# Fitting an antibody to a mixed charged and nonpolar site on a glutaredoxin

A surface that mixes charged and greasy side chains poses a double problem: a binder must cover the nonpolar parts while replacing the water it strips from the charges. Here an antibody Fv faced such a site on a glutaredoxin family protein from an Actinomycetes bacterium.

Target: MQSITVRLIGKPGCHLCDEANLVIEQVVKSFSNVVVEHRNLSEKTEWESEYGDKIPVIHIDDQEFAYWRVDAGALADELLSRGGLPEASESE

Starting antibody: VH: QVQLVESGGGLIQPGGSLRLSCAASGFTISSYYMSWVRQAPGKGLEWVSVIYLSGNTDYADSVKGRFTISRDNSKNTLYLQMNSLRAEDTAVYYCARETPRGFYFDYWGQGTLVTVSS VL: QSALTQPPSASGSPGQSVTISCTGTSSDIGRLNLVSWYQQHPGKAPKLMIYEVSKRASGVPDRFSGSKSGNTASLTVSGLQAEDEADYYCSSVVSSDFLPVFGGGTKLTVL

Modelled complex:
Amino acid sequence: MQSITVRLIGKPGCHLCDEANLVIEQVVKSFSNVVVEHRNLSEKTEWESEYGDKIPVIHIDDQEFAYWRVDAGALADELLSRGGLPEASESE
Amino acid sequence: QVQLVESGGGLIQPGGSLRLSCAASGFTISSYYMSWVRQAPGKGLEWVSVIYLSGNTDYADSVKGRFTISRDNSKNTLYLQMNSLRAEDTAVYYCARETPRGFYFDYWGQGTLVTVSS
Amino acid sequence: QSALTQPPSASGSPGQSVTISCTGTSSDIGRLNLVSWYQQHPGKAPKLMIYEVSKRASGVPDRFSGSKSGNTASLTVSGLQAEDEADYYCSSVVSSDFLPVFGGGTKLTVL
Repeated sequence: MQSITVRLIGKPGCHLCDEANLVIEQVVKSFSNVVVEHRNLSEKTEWESEYGDKIPVIHIDDQEFAYWRVDAGALADELLSRGGLPEASESE
Repeated sequence: QVQLVESGGGLIQPGGSLRLSCAASGFTISSYYMSWVRQAPGKGLEWVSVIYLSGNTDYADSVKGRFTISRDNSKNTLYLQMNSLRAEDTAVYYCARETPRGFYFDYWGQGTLVTVSS
Repeated sequence: QSALTQPPSASGSPGQSVTISCTGTSSDIGRLNLVSWYQQHPGKAPKLMIYEVSKRASGVPDRFSGSKSGNTASLTVSGLQAEDEADYYCSSVVSSDFLPVFGGGTKLTVL
């Protein structure tokens, strides 16, 4: 089974991170093969130096997709294009 | 075509309450960040409140505890409940749409006037 | 006082260029590239003209341009026309909470 990982890189107390996570969770529920991963900015020195003012950063399978805010439609479209498997359409 | 129409403004005494409405068409209100922005007569623009995609809210310090932003997604309508009104709340109140990817107001309604006066 | 400082007025003759400044701090203009500009004619709603410092909104003529240097953003209106007579507001967000702030506005008069 091929799984797609949506990673949110953020920090505690980040209100934009909380909002982005809610959008990501809503979109990901529509797919059977997508998982969400939460990481802290402080886990890597290169993340702190590159992303410091630019959080949350959203990656899809290690590729940067968005930062600060995420558009639900754009995320859904990107997941479909990468082989995301929709749940049954009537239940979505 | 995106359209925002505010209503509910009027003349009210200090300490009174009003509820403003903003009917949206051409887009789904819950897919955008929605704000109220006000403009006192002859003055500049002042951000008042926002409701986020999650339903969480933020307020300008000048209105915290007195104003409540909300939405009814089934009616595609934004609301501002204004309590304990003061003379300095006199303004045209605009409903404004903020894109989910950006930090700017791409569409505005025509506004509704609130006058708080004895 | 507004969080962002604009001159209260500006003027120019038809065909000339006018630049309107918007000055803040590193926390609202300097660190982020999120400045926007709104045009407001008397009795009308604001209209988005420029976003993300220099990008024109759909339908906005290319004689409107935006830029930023340090903590100062600028709106330039070239080839000035009578219909450009309006109030202009800059806006940004504060980097700590990403809540919007506006400039005090500039009344542009076409002579």

All structures and binding effects here were a model's plausible guesses, not measurements. HC and LC mark the antibody's heavy and light chains, each numbered sequentially.

Initially, target Arg69 formed a salt bridge with HC Glu98, lay against HC Tyr33 and Phe103, and made a backbone hydrogen bond with HC Gly102. Target Trp68 sat among HC Phe103 and LC Leu32, Leu34 and Phe98. Each mutant was built on the template, the best design so far, which changed only when a mutant beat it.

## HC Tyr33Arg + Ser54Lys + Glu98Asp + LC Arg31Phe

Under these mutations, predicted binding was far worse. No reliable pose emerged, so explanations were inferences from the old contacts. Shortening HC Glu98 while adding a nearby positive charge may have disfavored target Arg69, and phenylalanine could not replace the salt bridge from LC Arg31 to target Asp53.

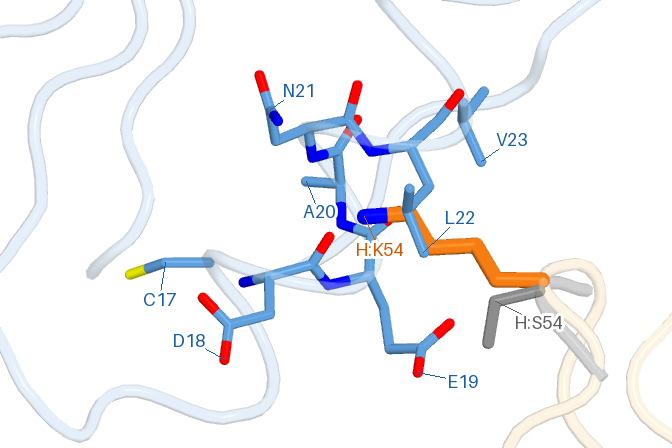
HC Ser54Lys overlaid on the template pose near target Glu19, with the old side chain gray, the new orange and target residues blue. Only one of the repeated predictions is pictured each time, with dashes for its possible hydrogen bonds; the text follows the consensus of the predictions, so the two can differ.

## HC Leu53Met + Phe103Leu

The predicted effect of HC Leu53Met + Phe103Leu was strongly negative. The mutant could not be placed confidently. HC Leu53 had only grazed the target, whereas HC Phe103 had contacted target Leu16, Trp68 and Arg69, making the lost ring the likelier cause.

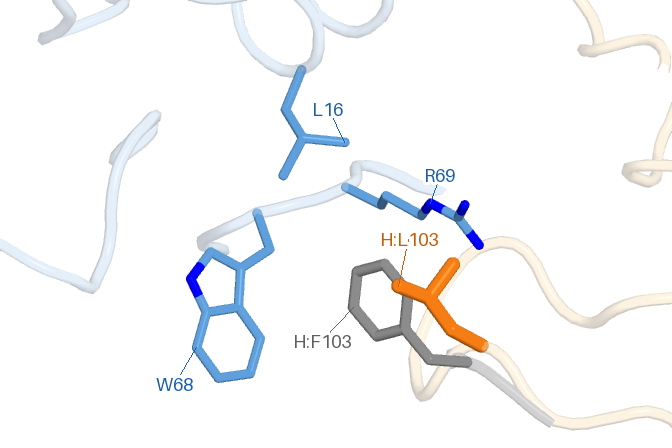
HC Phe103Leu overlaid on the template pose beside target Leu16, Trp68 and Arg69.

## HC Tyr33Arg + Tyr52Ile + Glu98Lys + Arg101Trp

Against the template, this combination likely lost heavily on binding. Its pose was uncertain, but positive charges replaced both an aromatic neighbor and the acidic partner of target Arg69, plausibly turning attraction into repulsion.

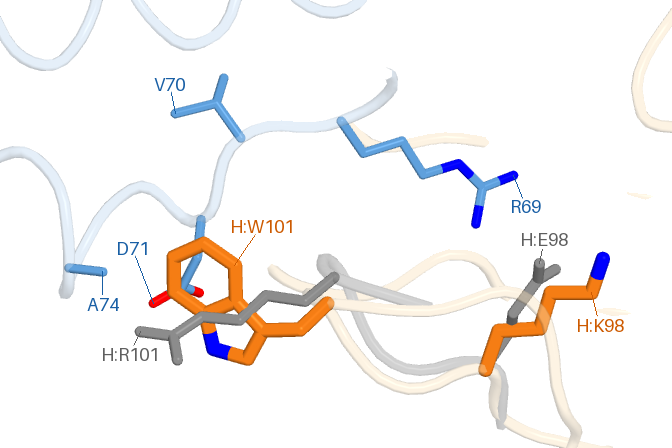
HC Arg101Trp + Glu98Lys overlaid on the template pose near target Arg69 and Asp71.

## HC Arg101His + LC Phe98Lys

This pair made predicted binding weaker, with no dependable pose. Mostly neutral histidine would poorly replace the salt bridge to target Asp71, and lysine put a charge where a ring had covered target Leu16 and Trp68.

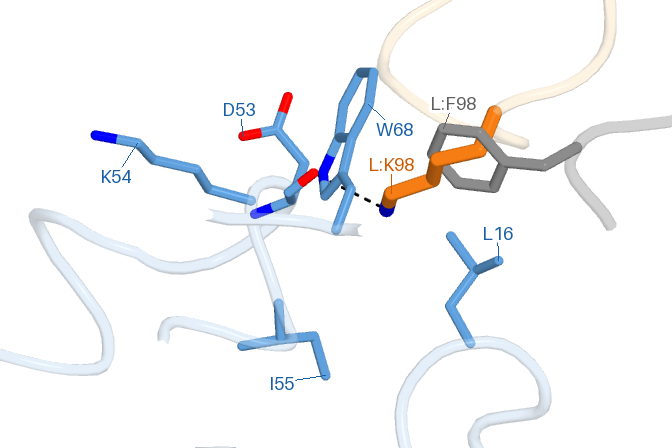
LC Phe98Lys with target Leu16, Lys54 and Trp68.

## HC Tyr52Pro + LC Leu34Gly

Under these mutations, modelled binding was much worse, and the new contacts were unresolved. HC Tyr52 had rested against target His15 and Glu19, and LC Leu34 against target Trp68. Proline and glycine offered less surface and may also have reshaped the loops.

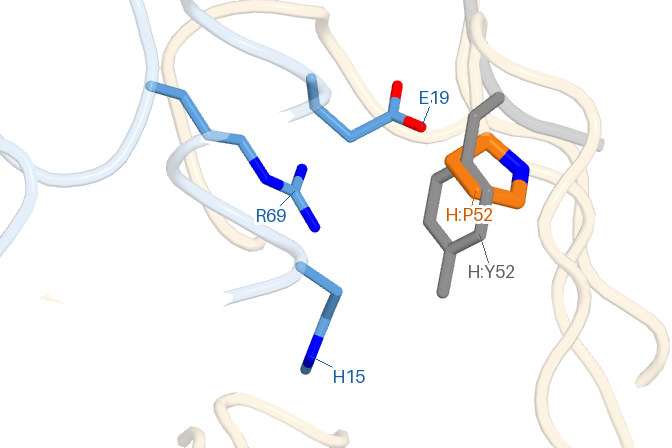
HC Tyr52Pro with target His15, Glu19 and Arg69.

## HC Tyr33Phe + Arg101Gly + LC Arg31Ser + Phe98Tyr

The computed effect of this set was sharply negative, leaving no trustworthy pose. The aromatic swaps merely removed or added a hydroxyl, while the discarded arginines had paired with target Asp71 and Asp53. Losing both without compensation may have mattered.

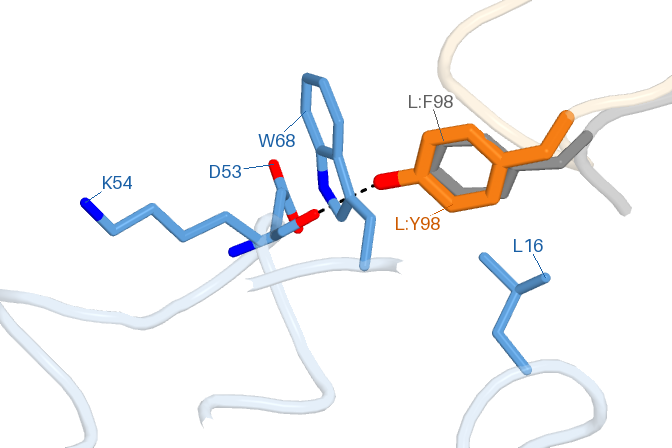
LC Phe98Tyr with target Leu16 and Trp68.

## HC Leu53Ala + LC Leu34Tyr

Against the template, this pair likely lost badly on binding. HC Leu53 had brushed target Glu19 and Val23, and LC Leu34 had touched target Trp68. Without a credible mutant pose, those contacts did not explain so large a drop.

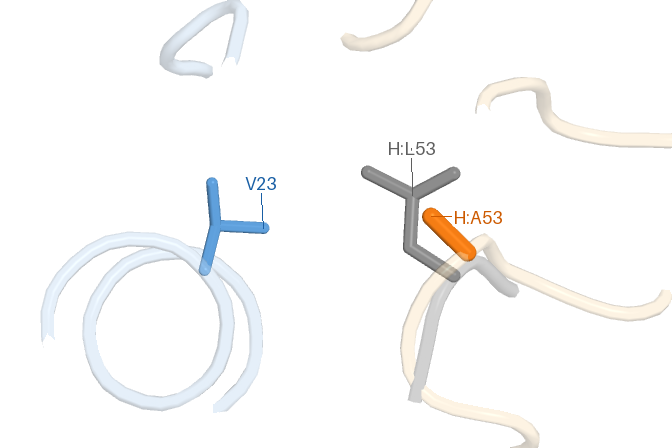
HC Leu53Ala overlaid on the template pose near target Val23.

## HC Arg101Leu + Phe103Leu

HC Arg101Leu + Phe103Leu made predicted binding far weaker. The complex was poorly defined, but leucines could supply neither a charge for target Asp71 nor a flat aromatic face for target Trp68 and Arg69.

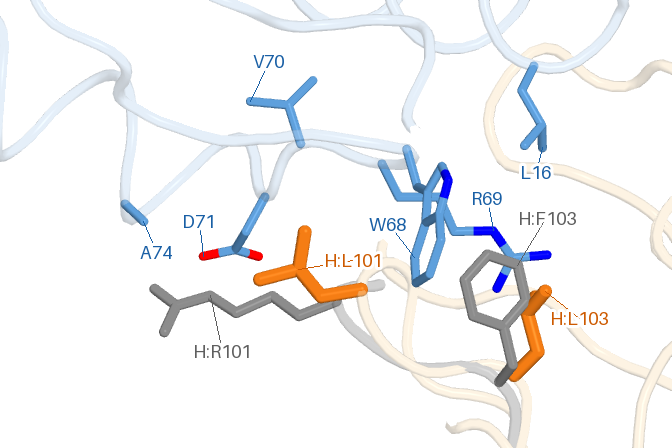
HC Arg101Leu + Phe103Leu overlaid on the template pose near target Trp68, Arg69 and Asp71.

## HC Gly102Ala + Phe103Leu

Under this pair, computed binding was far worse, with no settled pose. Alanine may have restricted the backbone geometry that let HC Gly102 bond to target Arg69. HC Phe103Leu had now featured repeatedly in large losses, though never alone.

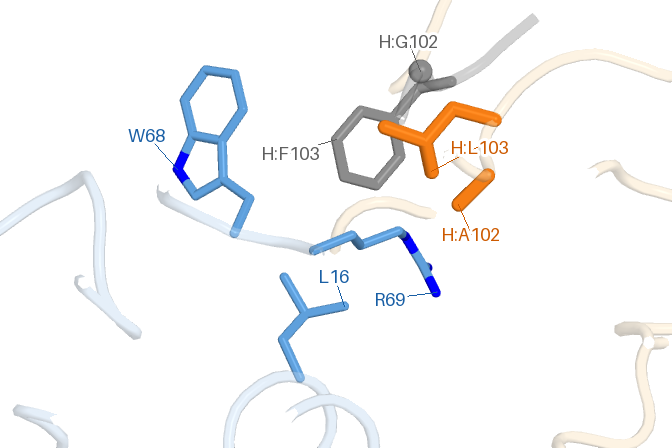
HC Gly102Ala + Phe103Leu with target Leu16, Trp68 and Arg69.

## HC Tyr52Val + LC Leu32Phe

The predicted effect of these mutations was negative, and the pose was doubtful. Valine probably lacked tyrosine's reach toward target His15 and Glu19, while phenylalanine may have fitted less neatly than leucine beside target Trp68.

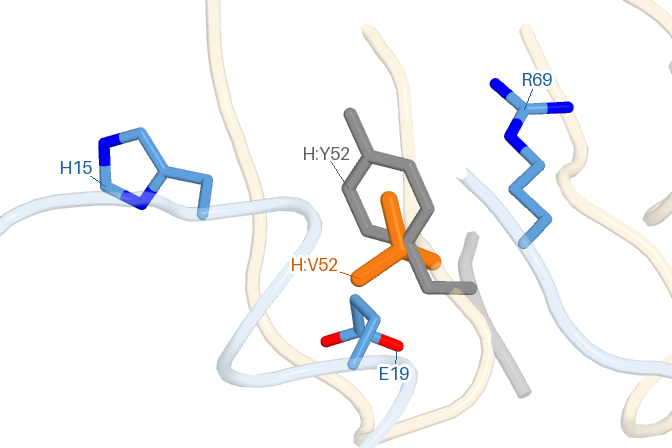
HC Tyr52Val with target His15, Glu19 and Arg69.

## HC Tyr52His + Leu53Lys + Arg101Trp + LC Arg31His

Against the template, this set likely lost on binding by a wide margin. No clear pose emerged. Possible causes included the smaller ring beside target His15 and Glu19 and the removal of charged partners for target Asp53 and Asp71.

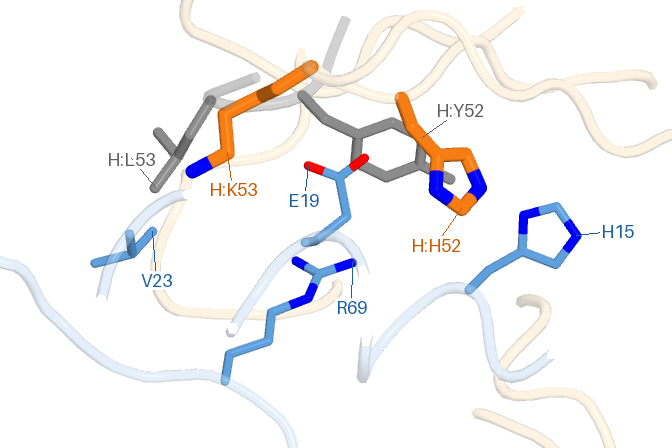
HC Tyr52His + Leu53Lys with target His15, Glu19 and Val23.

## HC Tyr33Phe + Arg101Asn + LC Arg31Ser + Leu34Met

These mutations made modelled binding much weaker and left the pose uncertain. Short, neutral side chains replaced the arginines serving target Asp71 and Asp53, although altered packing on target Arg69 and Trp68 could also have contributed.

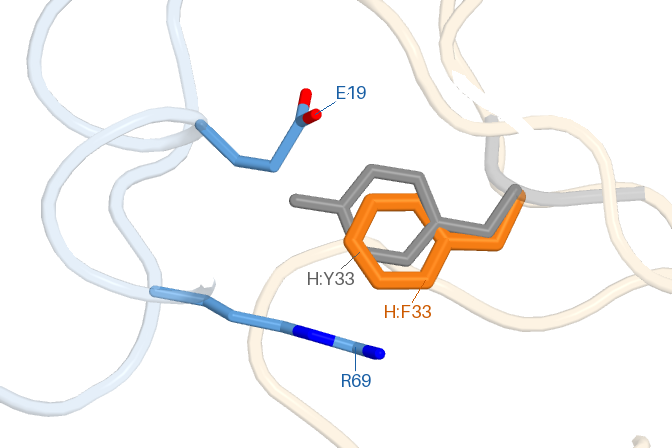
HC Tyr33Phe overlaid on the template pose near target Glu19 and Arg69.

## HC Pro100Glu + LC Leu32Val

Under this pair, predicted binding was worse, with no reliable new contacts. HC Pro100 had skimmed target Arg69 and Asp71, so glutamate may have repelled the aspartate. Valine also offered less reach toward target Trp68.

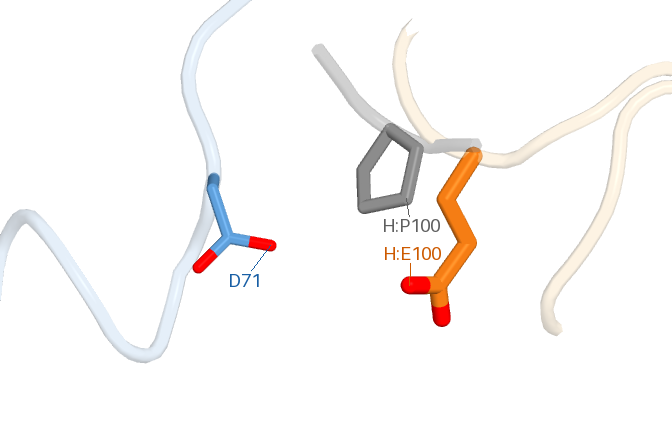
HC Pro100Glu with target Asp71.

## HC Ser54Thr + Thr99His

The predicted effect of HC Ser54Thr + Thr99His was positive. HC Thr54 kept serine's backbone and side-chain hydrogen bonds to target Glu19 and added packing against target Glu19 and Leu22, plausibly through its extra methyl group.

HC His99 made a backbone hydrogen bond with target Arg69, which threonine had scarcely reached. HC Pro100 gained a similar bond, and HC Tyr33 met target Leu16. Neither mutation could be credited separately, and both entered the template.

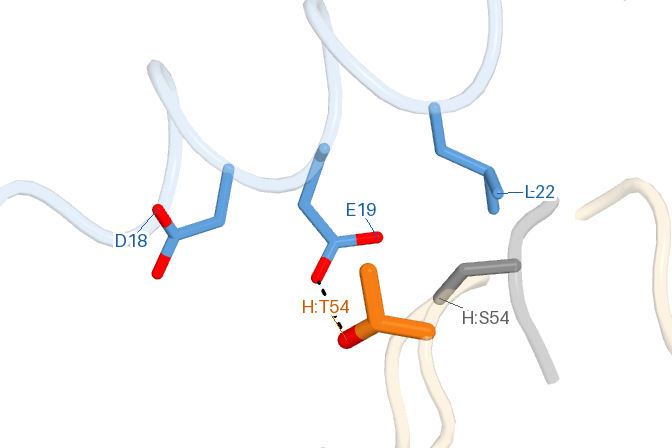
HC Ser54Thr with target Asp18, Glu19 and Leu22.

## HC Asn56Arg + Glu98Tyr

Against the new template, this pair likely lost heavily on binding. Arginine might have suited target Asp18 and Glu19, which HC Asn56 had lightly touched, but no convincing pose supported that. Removing the acid that paired with target Arg69 was the more obvious liability.

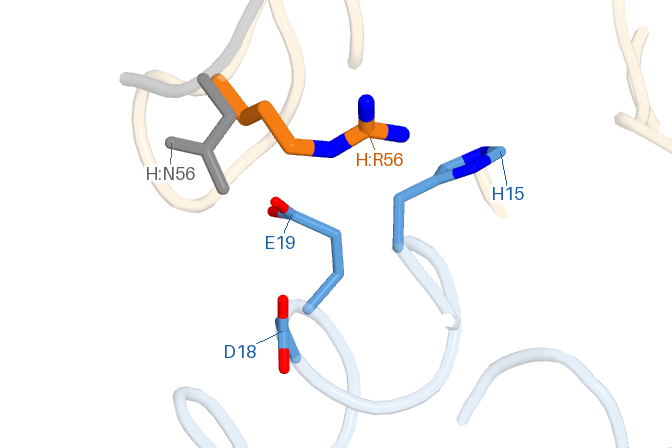
HC Asn56Arg overlaid on the template pose near target His15, Asp18 and Glu19.

## HC Pro100Leu + Arg101Ala + LC Leu34Tyr + Ser95Arg

These mutations made predicted binding stronger, and all were carried forward. Where serine had made no steady contact, LC Arg95 formed a salt bridge with target Asp53, hydrogen-bonded to its backbone, and lay against both it and target Trp68. Arginine's flat, charged tip suited an acid beside an aromatic ring. LC Tyr34 kept the contact with target Trp68, so this mutation, earlier part of a losing pair, was tolerated here.

HC Ala101 gave up the salt bridge to target Asp71 but nestled against target Arg69, Val70 and Asp71, while HC His99 now hydrogen-bonded to that acid, perhaps compensating. HC Thr54 also reached target Asp18. There were costs: HC Leu100 made only glancing contacts, HC positions 99, 100 and 102 lost their backbone bonds to target Arg69, and HC Tyr33 left target Leu16.

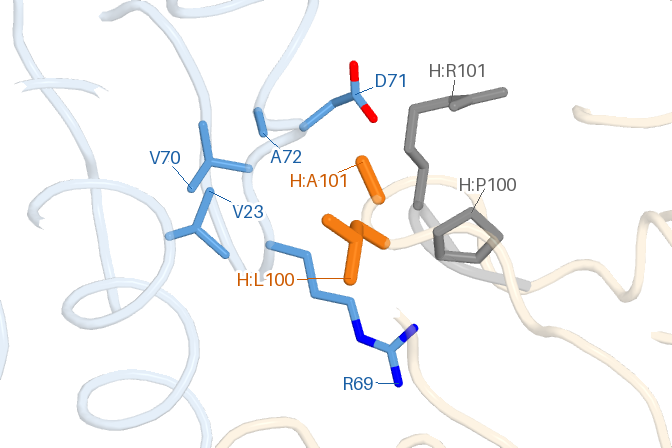
HC Pro100Leu + Arg101Ala with target Arg69, Val70 and Asp71.

## LC Arg31Gly + Pro100Ile

Under LC Arg31Gly + Pro100Ile, predicted binding was better, and both joined the template. LC Arg31 had already let go of target Asp53, and neither position made steady contact before or after. LC Arg95 lost its packing on that aspartate. The contacts did not explain the gain, though a change in loop shape was possible.

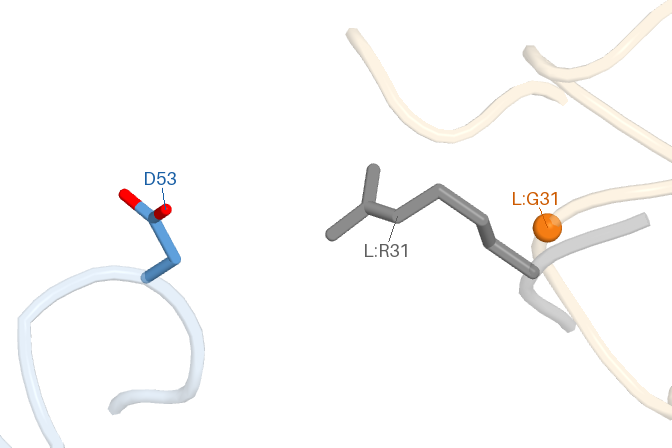
LC Arg31Gly with target Asp53.

## HC Tyr33Ile + Tyr52Gln + LC Leu32Phe + Arg95Lys

The computed effect of this set was strongly negative. HC Ile33 hardly reached target Arg69, whereas tyrosine had covered it and target Glu19, and HC Ala101 also lost that arginine. LC Lys95 made a salt bridge to target Asp53 but lacked arginine's bond to its backbone and contact with target Trp68. HC Gln52 and LC Phe32 kept their partners, so the losses at HC 33 and LC 95 seemed the likelier causes.

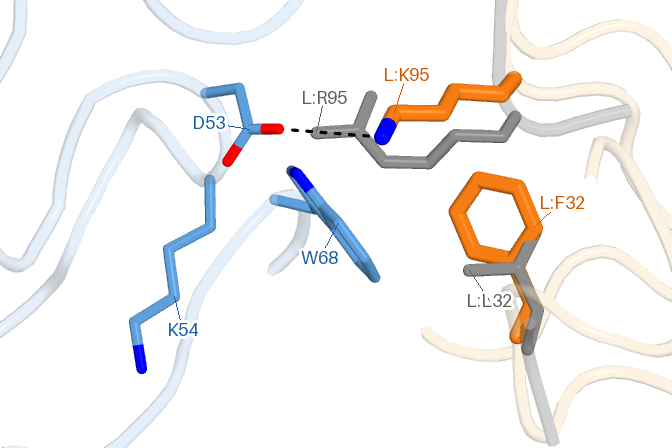
LC Leu32Phe + Arg95Lys with target Asp53, Lys54 and Trp68.

## What the target wanted

The best design carried HC Ser54Thr + Thr99His + Pro100Leu + Arg101Ala and LC Arg31Gly + Leu34Tyr + Ser95Arg + Pro100Ile. Its predicted binding was far better than the starting antibody's, with moderate confidence in the interface.

Final antibody: VH: QVQLVESGGGLIQPGGSLRLSCAASGFTISSYYMSWVRQAPGKGLEWVSVIYLTGNTDYADSVKGRFTISRDNSKNTLYLQMNSLRAEDTAVYYCAREHLAGFYFDYWGQGTLVTVSS VL: QSALTQPPSASGSPGQSVTISCTGTSSDIGGLNYVSWYQQHPGKAPKLMIYEVSKRASGVPDRFSGSKSGNTASLTVSGLQAEDEADYYCSSVVRSDFLIVFGGGTKLTVL

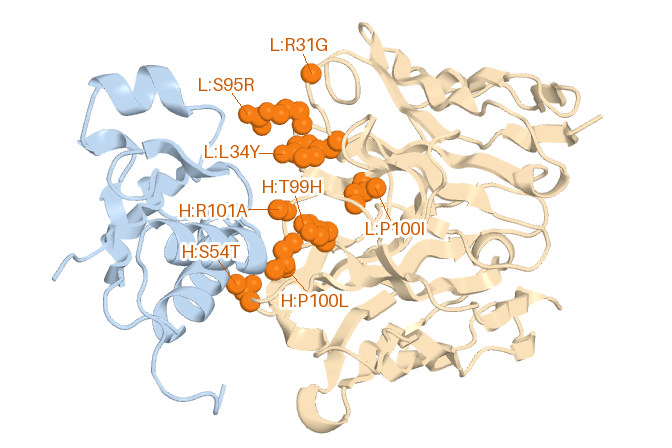
The final complex, with the target pale blue, the antibody pale orange and the mutated side chains as orange spheres.

The predictions favored an acid at HC 98 and aromatic rings at HC 33 and 103 around target Arg69. Target Trp68 suited hydrophobic cover from LC Leu32, Tyr34 and Phe98, plus LC Arg95 reaching to the backbone of target Asp53. Around target Glu19, the favored partners were HC Tyr52 and the small, hydroxyl-bearing HC Thr54. Target Asp71 was served by a hydrogen-bonding HC His99 beside a compact HC Ala101.

The predictions disfavored combinations that replaced HC Glu98, stripped those aromatic rings, or removed partners of the target's acids without supplying others. Because every mutation came with at least one more, these preferences remained inferences about residues working together.